# Shaping a minibinder for Listeria uroporphyrinogen-III synthase

A phenylalanine on a loop near the C-terminus marks this site on Listeria uroporphyrinogen-III synthase, and several side chains of a 72-residue, three-helix minibinder gather around it. All structures and binding outcomes here come from computation, not experiment.

Target sequence: MNKKVVLTREASKNQPWQTYFGQNGFAVVSVPLIKTRPKKISLSREQLEAEWLFLTSANAVEYFFMNQPGEAHYKIAVIGEKTREKLAEFGYKPSFVPSIYQSEIFLEEWLNENPEKTSVLLPQSNLSRSIIKDTLTEKGYLVHSVELYETVSPENSKIKLTELLNSNDIHIIIFASPSAWKNFYSIAKSLPVQKEKWHIASIGSITTEAILADGWEVKYQPKTFTMKHLADLIIQEELK

Starting binder sequence: MRLSPEERLDRLLEELAFMEGEDGEVSVERQIKFVRRLIEAGGGRYSERDREVFQEFLESLEEIQAEEERRL

Backbone model:
């Protein structure tokens, strides 16, 4: 019975793990399920008039300022070291940076400094979920989301995944994000899949929750959040 | 819902990966910086038990980093 490891990251990120799993006796296939691409946008009047711009990723910075050159009137908050560095590349400085780059700490500190209800522009992808948006909206702040980019499956990956889902091989598939899982699930749910032949590996609890919510089981989740520990767990358990 | 210290740390690292990572992963170096900041700047947000788990995890990351540097 053949066992295949299915890697769902961008192809260049999969390369070291193709080598590692191959050296340990597994067939490996790369099926990238995540790709970002910019969306064509026009900001509404309310979005243009927002007082704050919250930038939660380097992608959000890049795609926002690619589309809106010269839109410097916002007070800018950043969450993340790479996000801050990308912002500086466009020549802007943040008005707010949390003490720790983490959403809950950001919310606590920003709300403490900004108790008056104000308006916030929050760039996202089509698949983003935002505790920041939900929390601020619940507390009465005016949050305008804008979809700056799409997180999609490459077309060749959809074809390859469909072929794998029709196979009789045992597949060990690794998910590193809810978005990668969602893209897999959108294809798998329309096919007569033998779930017992699919050993689901998840990098962490947020991704695991997404898988469980769709009625699938997770066989592997590492105790230490690294691909190395997840790969070693898979190799140890699948070679018994 | 109550999270164990290990589950709490796992969620914090996964969120870091979503925001600053490349394709859902964060380098060992960045994880070390992040966990050090949680320990140093977390204040009353984390229990003594949380901090013990964070410190143990930090030490394991430092061992991984040292191993990687010996391979260069």
């Amino acid at each position: 019975m053949n066992k295949k490891v299915v890697l769902t990251r961008e192809a260049s990120k999969n390369q070291p793990w193709q080598t590692y799993f191959g050296q340990n006796g597994f067939a490996v296939v790369s099926v990238p399920l995540i790709k970002t691409r910019p969306k064509k946008i026009s900001l509404s009047r309310e979005q243009l008039e927002a007082e704050w711009l919250f930038l939660t990723s380097a992608n959000a910075v890049e795609y926002f300022f690619m589309n809106q050159p010269g839109e410097a009137h916002y007070k800018i908050a950043v969450i993340g070291e790479k996000t801050r560095e990308k912002l500086a590349e466009f020549g802007y400085k943040p008005s707010f940076v949390p003490s720790i780059y983490q959403s809950e700490i950001f919310l606590e500190e920003w709300l403490n400094e900004n108790p008056e209800k104000t308006s916030v522009l929050l760039p996202q992808s089509n698949l983003s979920r935002s505790i920041i948006k939900d929390t601020l909206t619940e507390k009465g702040y005016l949050v305008h989301s804008v979809e700056l980019y799409e997180t999609v499956s490459p077309e060749n990956s959809k074809i390859k995944l469909t072929e794998l889902l029709n196979s009789n091989d045992i597949h060990i598939i690794i998910f590193a994000s809810p978005s990668a899982w969602k893209n897999f699930y959108s294809i798998a749910k329309s096919l007569p899949v033998q779930k017992e032949k699919w050993h689901i590996a998840s990098i962490g609890s947020i991704t695991t929750e997404a898988i469980l919510a769709d009625g699938w089981e997770v066989k592997y989740q590492p105790k230490t959040f690294t691909m190395k520990h997840l790969a070693d767990l898979i190799i140890q358990e699948e070679l018994k | 819902m109550r999270l164990s210290p290990e589950e709490r740390l796992d969620r914090l690292l996964e969120e870091l990966a979503f925001m600053e990572g490349e394709d859902g992963e964060v380098s060992v170096e960045r994880q070390i910086k992040f966990v050090r900041r949680l320990i140093e700047a977390g204040g009353g947000r984390y229990s003594e038990r949380d901090r013990e788990v964070f410190q143990e995890f930090l030490e394991s990351l430092e061992e991984i980093q040292a191993e990687e540097e010996r391979r260069l």

Mutations are always in the binder. Each mutant is built on, and compared with, the best design so far, called the reference.

## The binder's loops and their neighbours

What does G24R/F34M/Y46H do? In the binder's loops, G24 grazes target A176 and F225, and Y46 grazes target I105, while F34 on helix 2 rests against target I100. The modelled interaction gets much weaker. The mutant cannot be placed reliably on the target, so there are no new contacts to show which mutation is responsible.

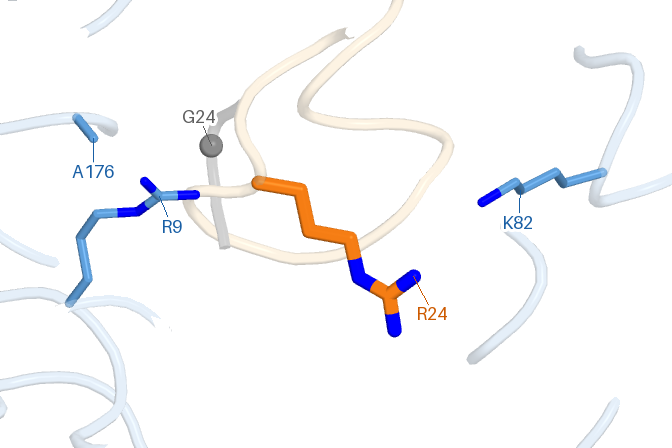
G24R is shown near target R9, K82 and A176, with the old side chain gray, the new one orange and target residues blue. Each close-up shows one of several predicted models, with close polar atoms joined by dashes; the text goes by what most predictions agree on, which may be fewer bonds.

How does R45Y fare? This loop arginine lies against target I105 and forms a salt bridge with target E108. Predicted binding is about the same, and the reference stays. The tyrosine touches both of those residues and hydrogen-bonds to target E109, probably trading one polar contact for another of similar worth.

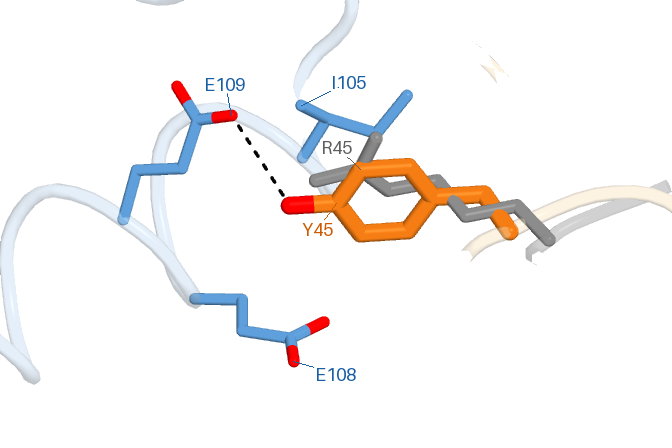
R45Y is shown with target I105, E108 and E109.

What happens with M19W/E22H? M19 on helix 1 contacts target I79, and E22 in the following loop pairs with the charges of target K13 and K82. The pair is predicted to weaken binding and is dropped. W19 reaches target T56, I79, S103 and I132, but H22 makes only glancing contacts, and binder F18 shifts from target S177, P178 and I206 to R129. The lost salt bridges, displacement by the bulky indole, or both could be the cause.

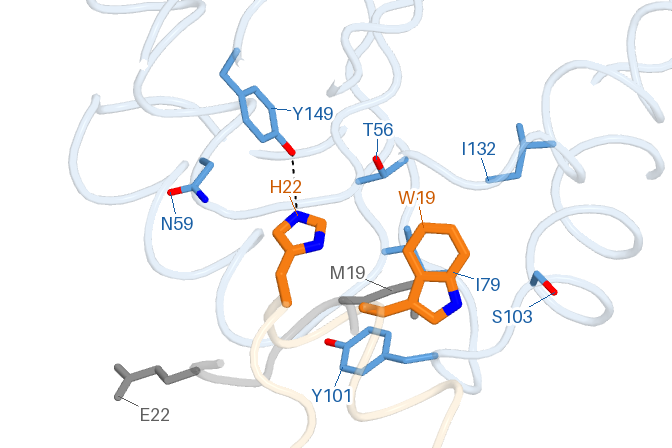
M19W/E22H is shown among target T56, N59, I79, S103, I132 and Y149.

Does V26I make a difference? V26 sits in the first loop without a steady partner on the target. The modelled interaction is essentially unchanged, so valine stays. Isoleucine only brushes target F225, and binder E20 and E22 lose contact with target G80 and K82, respectively. An extra methyl group seems to offer little here.

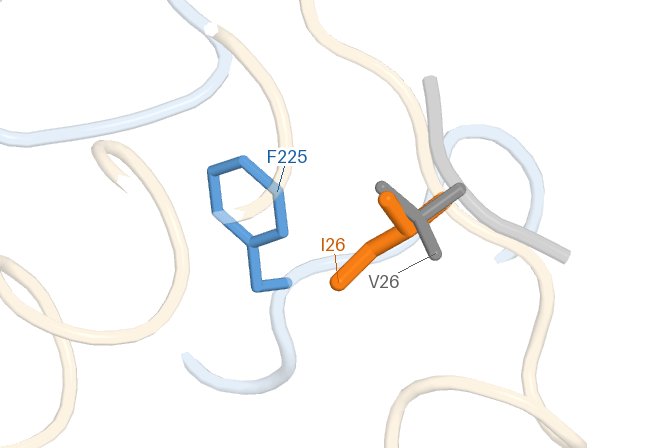
V26I is shown beside target F225.

What about R11N/E20Y/Q31I? On helix 1, R11 leans on target I206 and forms a salt bridge with target E209, while E20 sits against target G80 and E81, hydrogen-bonding to the latter's backbone. Q31 on helix 2 bonds to the backbone of target F225. This combination is predicted to weaken binding greatly, and no dependable bound structure emerges. Disturbing polar anchors in separate places is a plausible reason, though their shares cannot be separated.

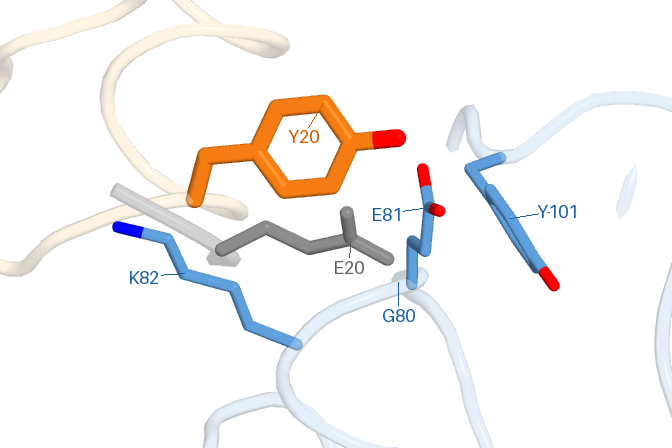
E20Y is shown with target G80, E81, K82 and Y101.

How does the interface respond to E20N/G24Y/E25K? Binder E20 holds the backbone of target E81, G24 skims target A176 and F225, and E25 in the same loop touches target M227 and pairs with target R9. The modelled interaction becomes far weaker, with no clear placement of the binder. A lysine facing target R9 could be repelled, asparagine lacks glutamate's reach and charge, and tyrosine may not suit a turn built around glycine. Any of these might contribute.

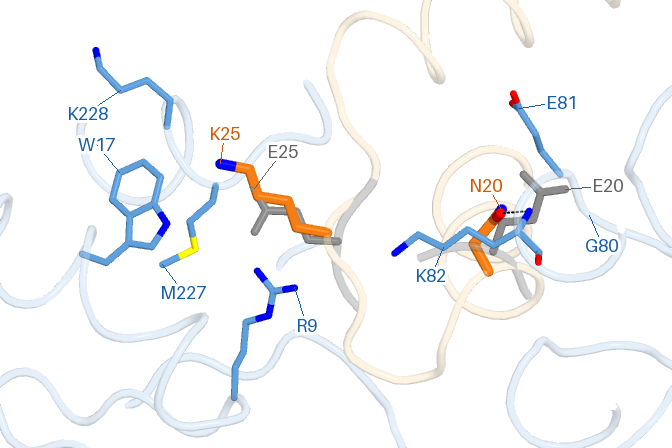
E20N and E25K are shown with target R9, G80, E81, K82 and M227.

## The faces of helices 1 and 2

What does L13Y do? L13 on helix 1 nestles against the ring of target F225. This single mutation is predicted to weaken binding sharply, leaving no trustworthy bound arrangement. The likely reason is that the space beside that ring fits leucine but not a longer, rigid side chain with a polar tip.

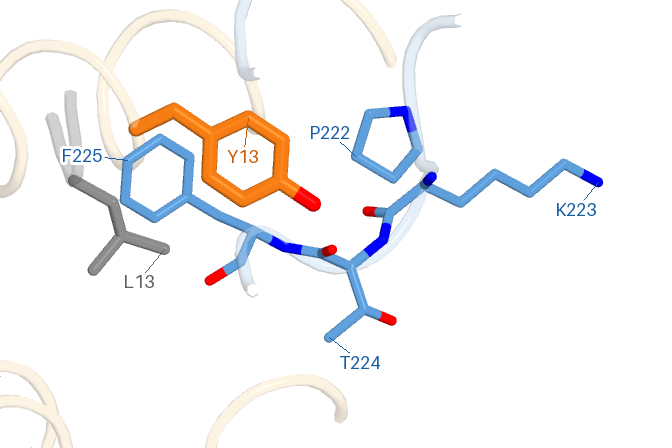
L13Y is overlaid on the reference complex near target K223, T224 and F225.

What follows from the charge reversals E15K/E20K? On helix 1, E15 hydrogen-bonds to target Q102 and S103, and E20 to the backbone of target E81. The modelled interaction gets much weaker, and the binder's position is uncertain. Lysine's side chain cannot accept hydrogen bonds as glutamate's does. Tyrosine, asparagine and lysine at binder position 20 all accompany large losses, which suggests that the glutamate matters, although none of these mutants isolates it.

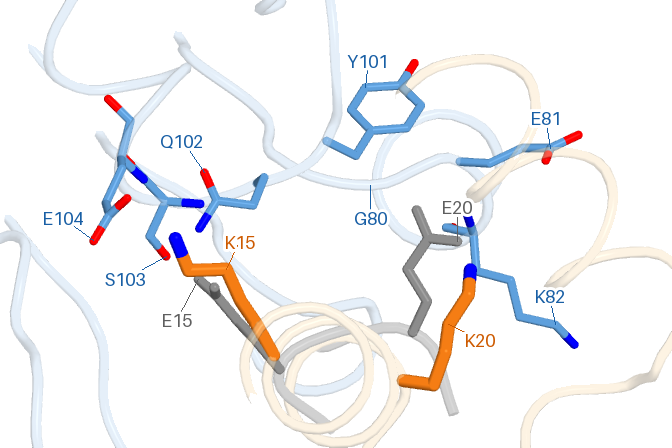
E15K/E20K is overlaid on the reference complex near target E81, K82, Q102, S103 and E104.

How does F34V compare? The reference is still the starting design, where F34 on helix 2 covers target I100. Valine is predicted to weaken binding and is not kept. It makes no lasting target contact, and binder E15, E20 and E22 each lose an interaction too. It is probably too short to span the gap, and its branched shape is also less suited to a helix.

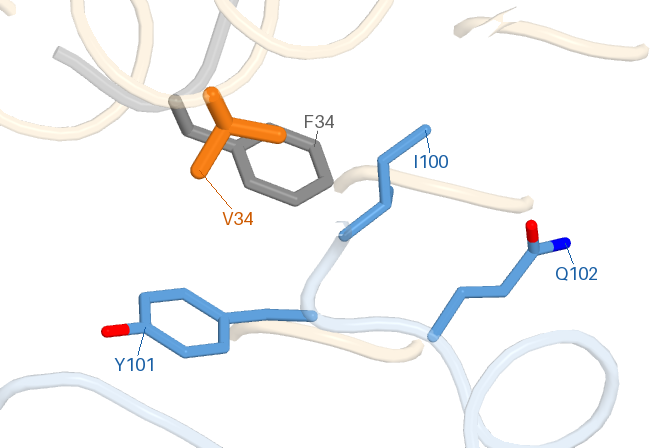
F34V is shown with target I100, Y101 and Q102.

What comes of L16Y/F34Y/R45Y? L16 on helix 1 has no steady target contact, F34 rests on target I100, and R45 meets target I105 and E108. The modelled interaction gets stronger, and this mutant becomes the reference. Binder Y16 and Y34 both lie against target Y101, with Y34 also hydrogen-bonding to its backbone. Y45 touches target I105 and bonds to target E109, and binder R30 gains a salt bridge to target E85. Since R45Y alone changes little, the gain probably comes from the rings around target Y101, though neither can be credited separately.

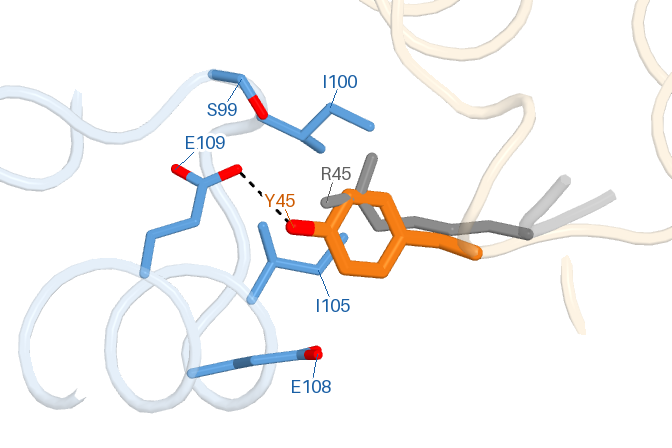
R45Y is shown with target S99, I100, I105, E108 and E109.

What is the effect of F18I/A41H? F18 on helix 1 sits against target S177, P178 and I206, and A41 on helix 2 touches target I100. Together the mutations are predicted to strengthen binding, and both are carried forward. I18 keeps the same partners with less bulk, while H41 reaches target S99 as well as I100. Binder D10 also moves from target S205 to T224 and F225. A closer seating of helix 1 or wider coverage by helix 2 could explain the gain.

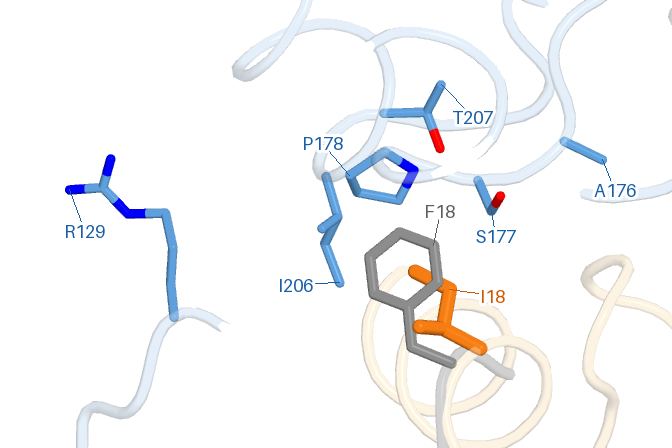
F18I is shown with target R129, S177, P178 and I206.

## Around the target's Y101 and F225 loops

How does V26I behave in this reference? The loop valine still lacks a regular target partner. Predicted binding holds about level, and the mutation is left out. Isoleucine finds no steady partner either, suggesting that this position hardly distinguishes the two side chains.

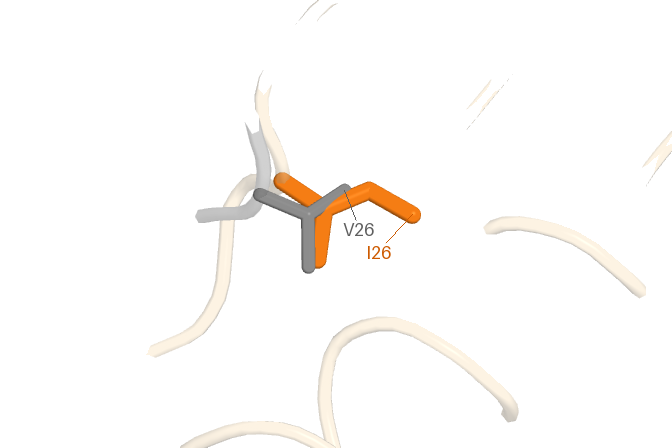
V26I is shown with no target residue near enough to draw.

What does M19L/Y34Q/R37W bring? All three binder residues contact target Y101. M19 also touches target I79, Y34 bonds to the Y101 backbone, and R37 on helix 2 bonds to the backbone of target P98 and S99. The modelled interaction is far weaker, with no reliable complex to inspect. Disruption of the cluster around target Y101 is a reasonable guess. It fits the losses in the other mutants lacking a ring at binder position 34, but the accompanying mutations may matter as much.

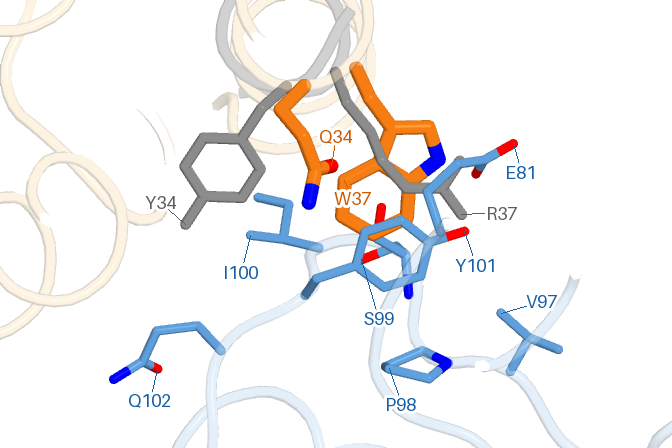
Y34Q and R37W are overlaid on the reference complex near target P98, S99, I100 and Y101.

Does D10T change anything? D10 on helix 1 lies against target T224 and F225 and hydrogen-bonds to the latter's backbone. The modelled interaction stays much as it is, so aspartate remains. Threonine keeps contact with target F225 without the hydrogen bond, while binder E14 picks up target I203 and binder D23 pairs with target K13. Either the lost bond is worth little or these contacts offset it.

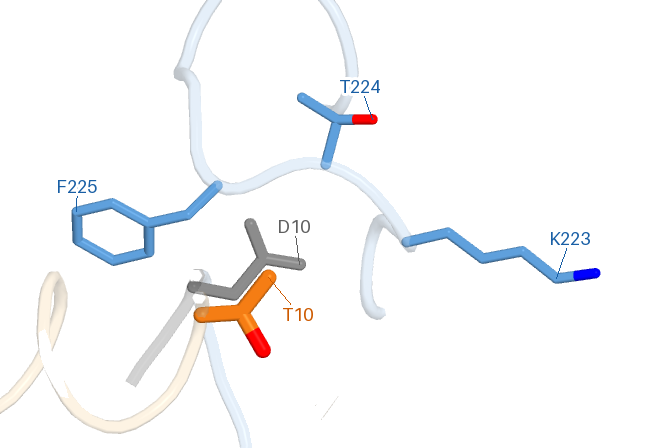
D10T is shown with target K223, T224 and F225.

What happens with F57R on helix 3? F57 touches target T224 in the starting design but has no steady contact in the current reference. Arginine is predicted to strengthen binding and joins the reference. R57 settles against target T224 without forming a salt bridge. Elsewhere, binder E22 gains contacts with target T151 and S177, binder E25 pairs with target K82, and binder E15 loses hydrogen bonds to target Q102 and S103. A flexible, polar side chain may suit this edge, but the local contact does not fully explain the result.

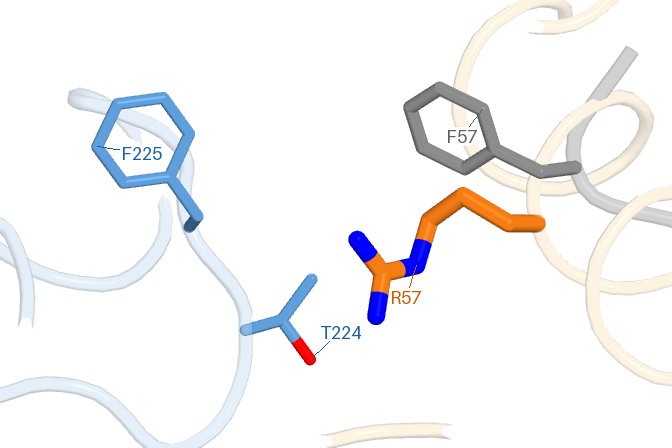
F57R is shown with target T224 and F225.

How does D10K/E22Y/K33Q fare? D10 contacts target T224 and F225. Loop residue E22 now hydrogen-bonds to target N59, Y149 and, through its own backbone, S177, while K33 on helix 2 only grazes target E81. The mutant is predicted to weaken binding greatly and is set aside. K10 has no steady partner, Y22 rests on target K82 instead, and Q33 remains marginal. Binder L13 also loses target F225, and binder E14 loses its bond to the backbone of target T207. Both histidine and tyrosine at binder position 22 accompany losses, hinting that glutamate is preferred, though K10 may also unseat helix 1.

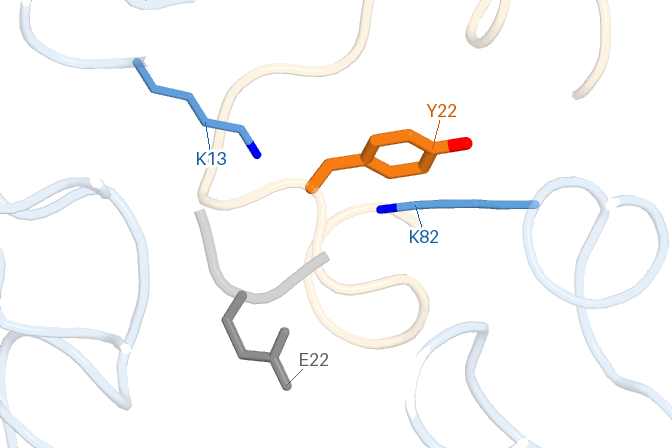
E22Y is shown near target K13 and K82, with the reference binder overlaid on the mutant complex.

## The whole interface

The best design carries L16Y/F18I/F34Y/A41H/R45Y/F57R, and its modelled interaction is much stronger than that of the starting design.

Final binder sequence: MRLSPEERLDRLLEEYAIMEGEDGEVSVERQIKYVRRLIEHGGGYYSERDREVFQERLESLEEIQAEEERRL

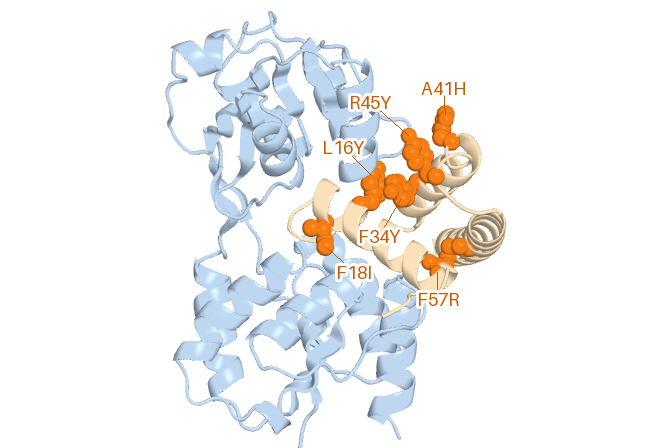
The final complex has the target in pale blue, the binder in pale orange and the side chains that differ from the start as orange spheres.

The predictions favor a binder that meets both of the target's aromatic landmarks. Target F225 is best served by leucine rather than tyrosine at binder position 13. Target Y101 takes tyrosines at binder positions 16 and 34, supported by M19 and R37. Binder I18 and H41 are favored as a pair, and arginine at position 57 suits the edge by target T224.

Glutamates appear to supply the polar anchors: binder E20 at target E81 to T83, binder E22 at target N59 and Y149, and binder E14, which no mutant tests, at the backbone of target S205 to T207. There is some freedom at binder positions 10 (aspartate or threonine), 26 (valine or isoleucine) and 45 (arginine or tyrosine).

The clearest things to avoid are tyrosine at binder position 13 and a short side chain such as valine at 34. On the less direct evidence of combined mutations, the predictions also disfavor replacing binder M19, E20 or E22.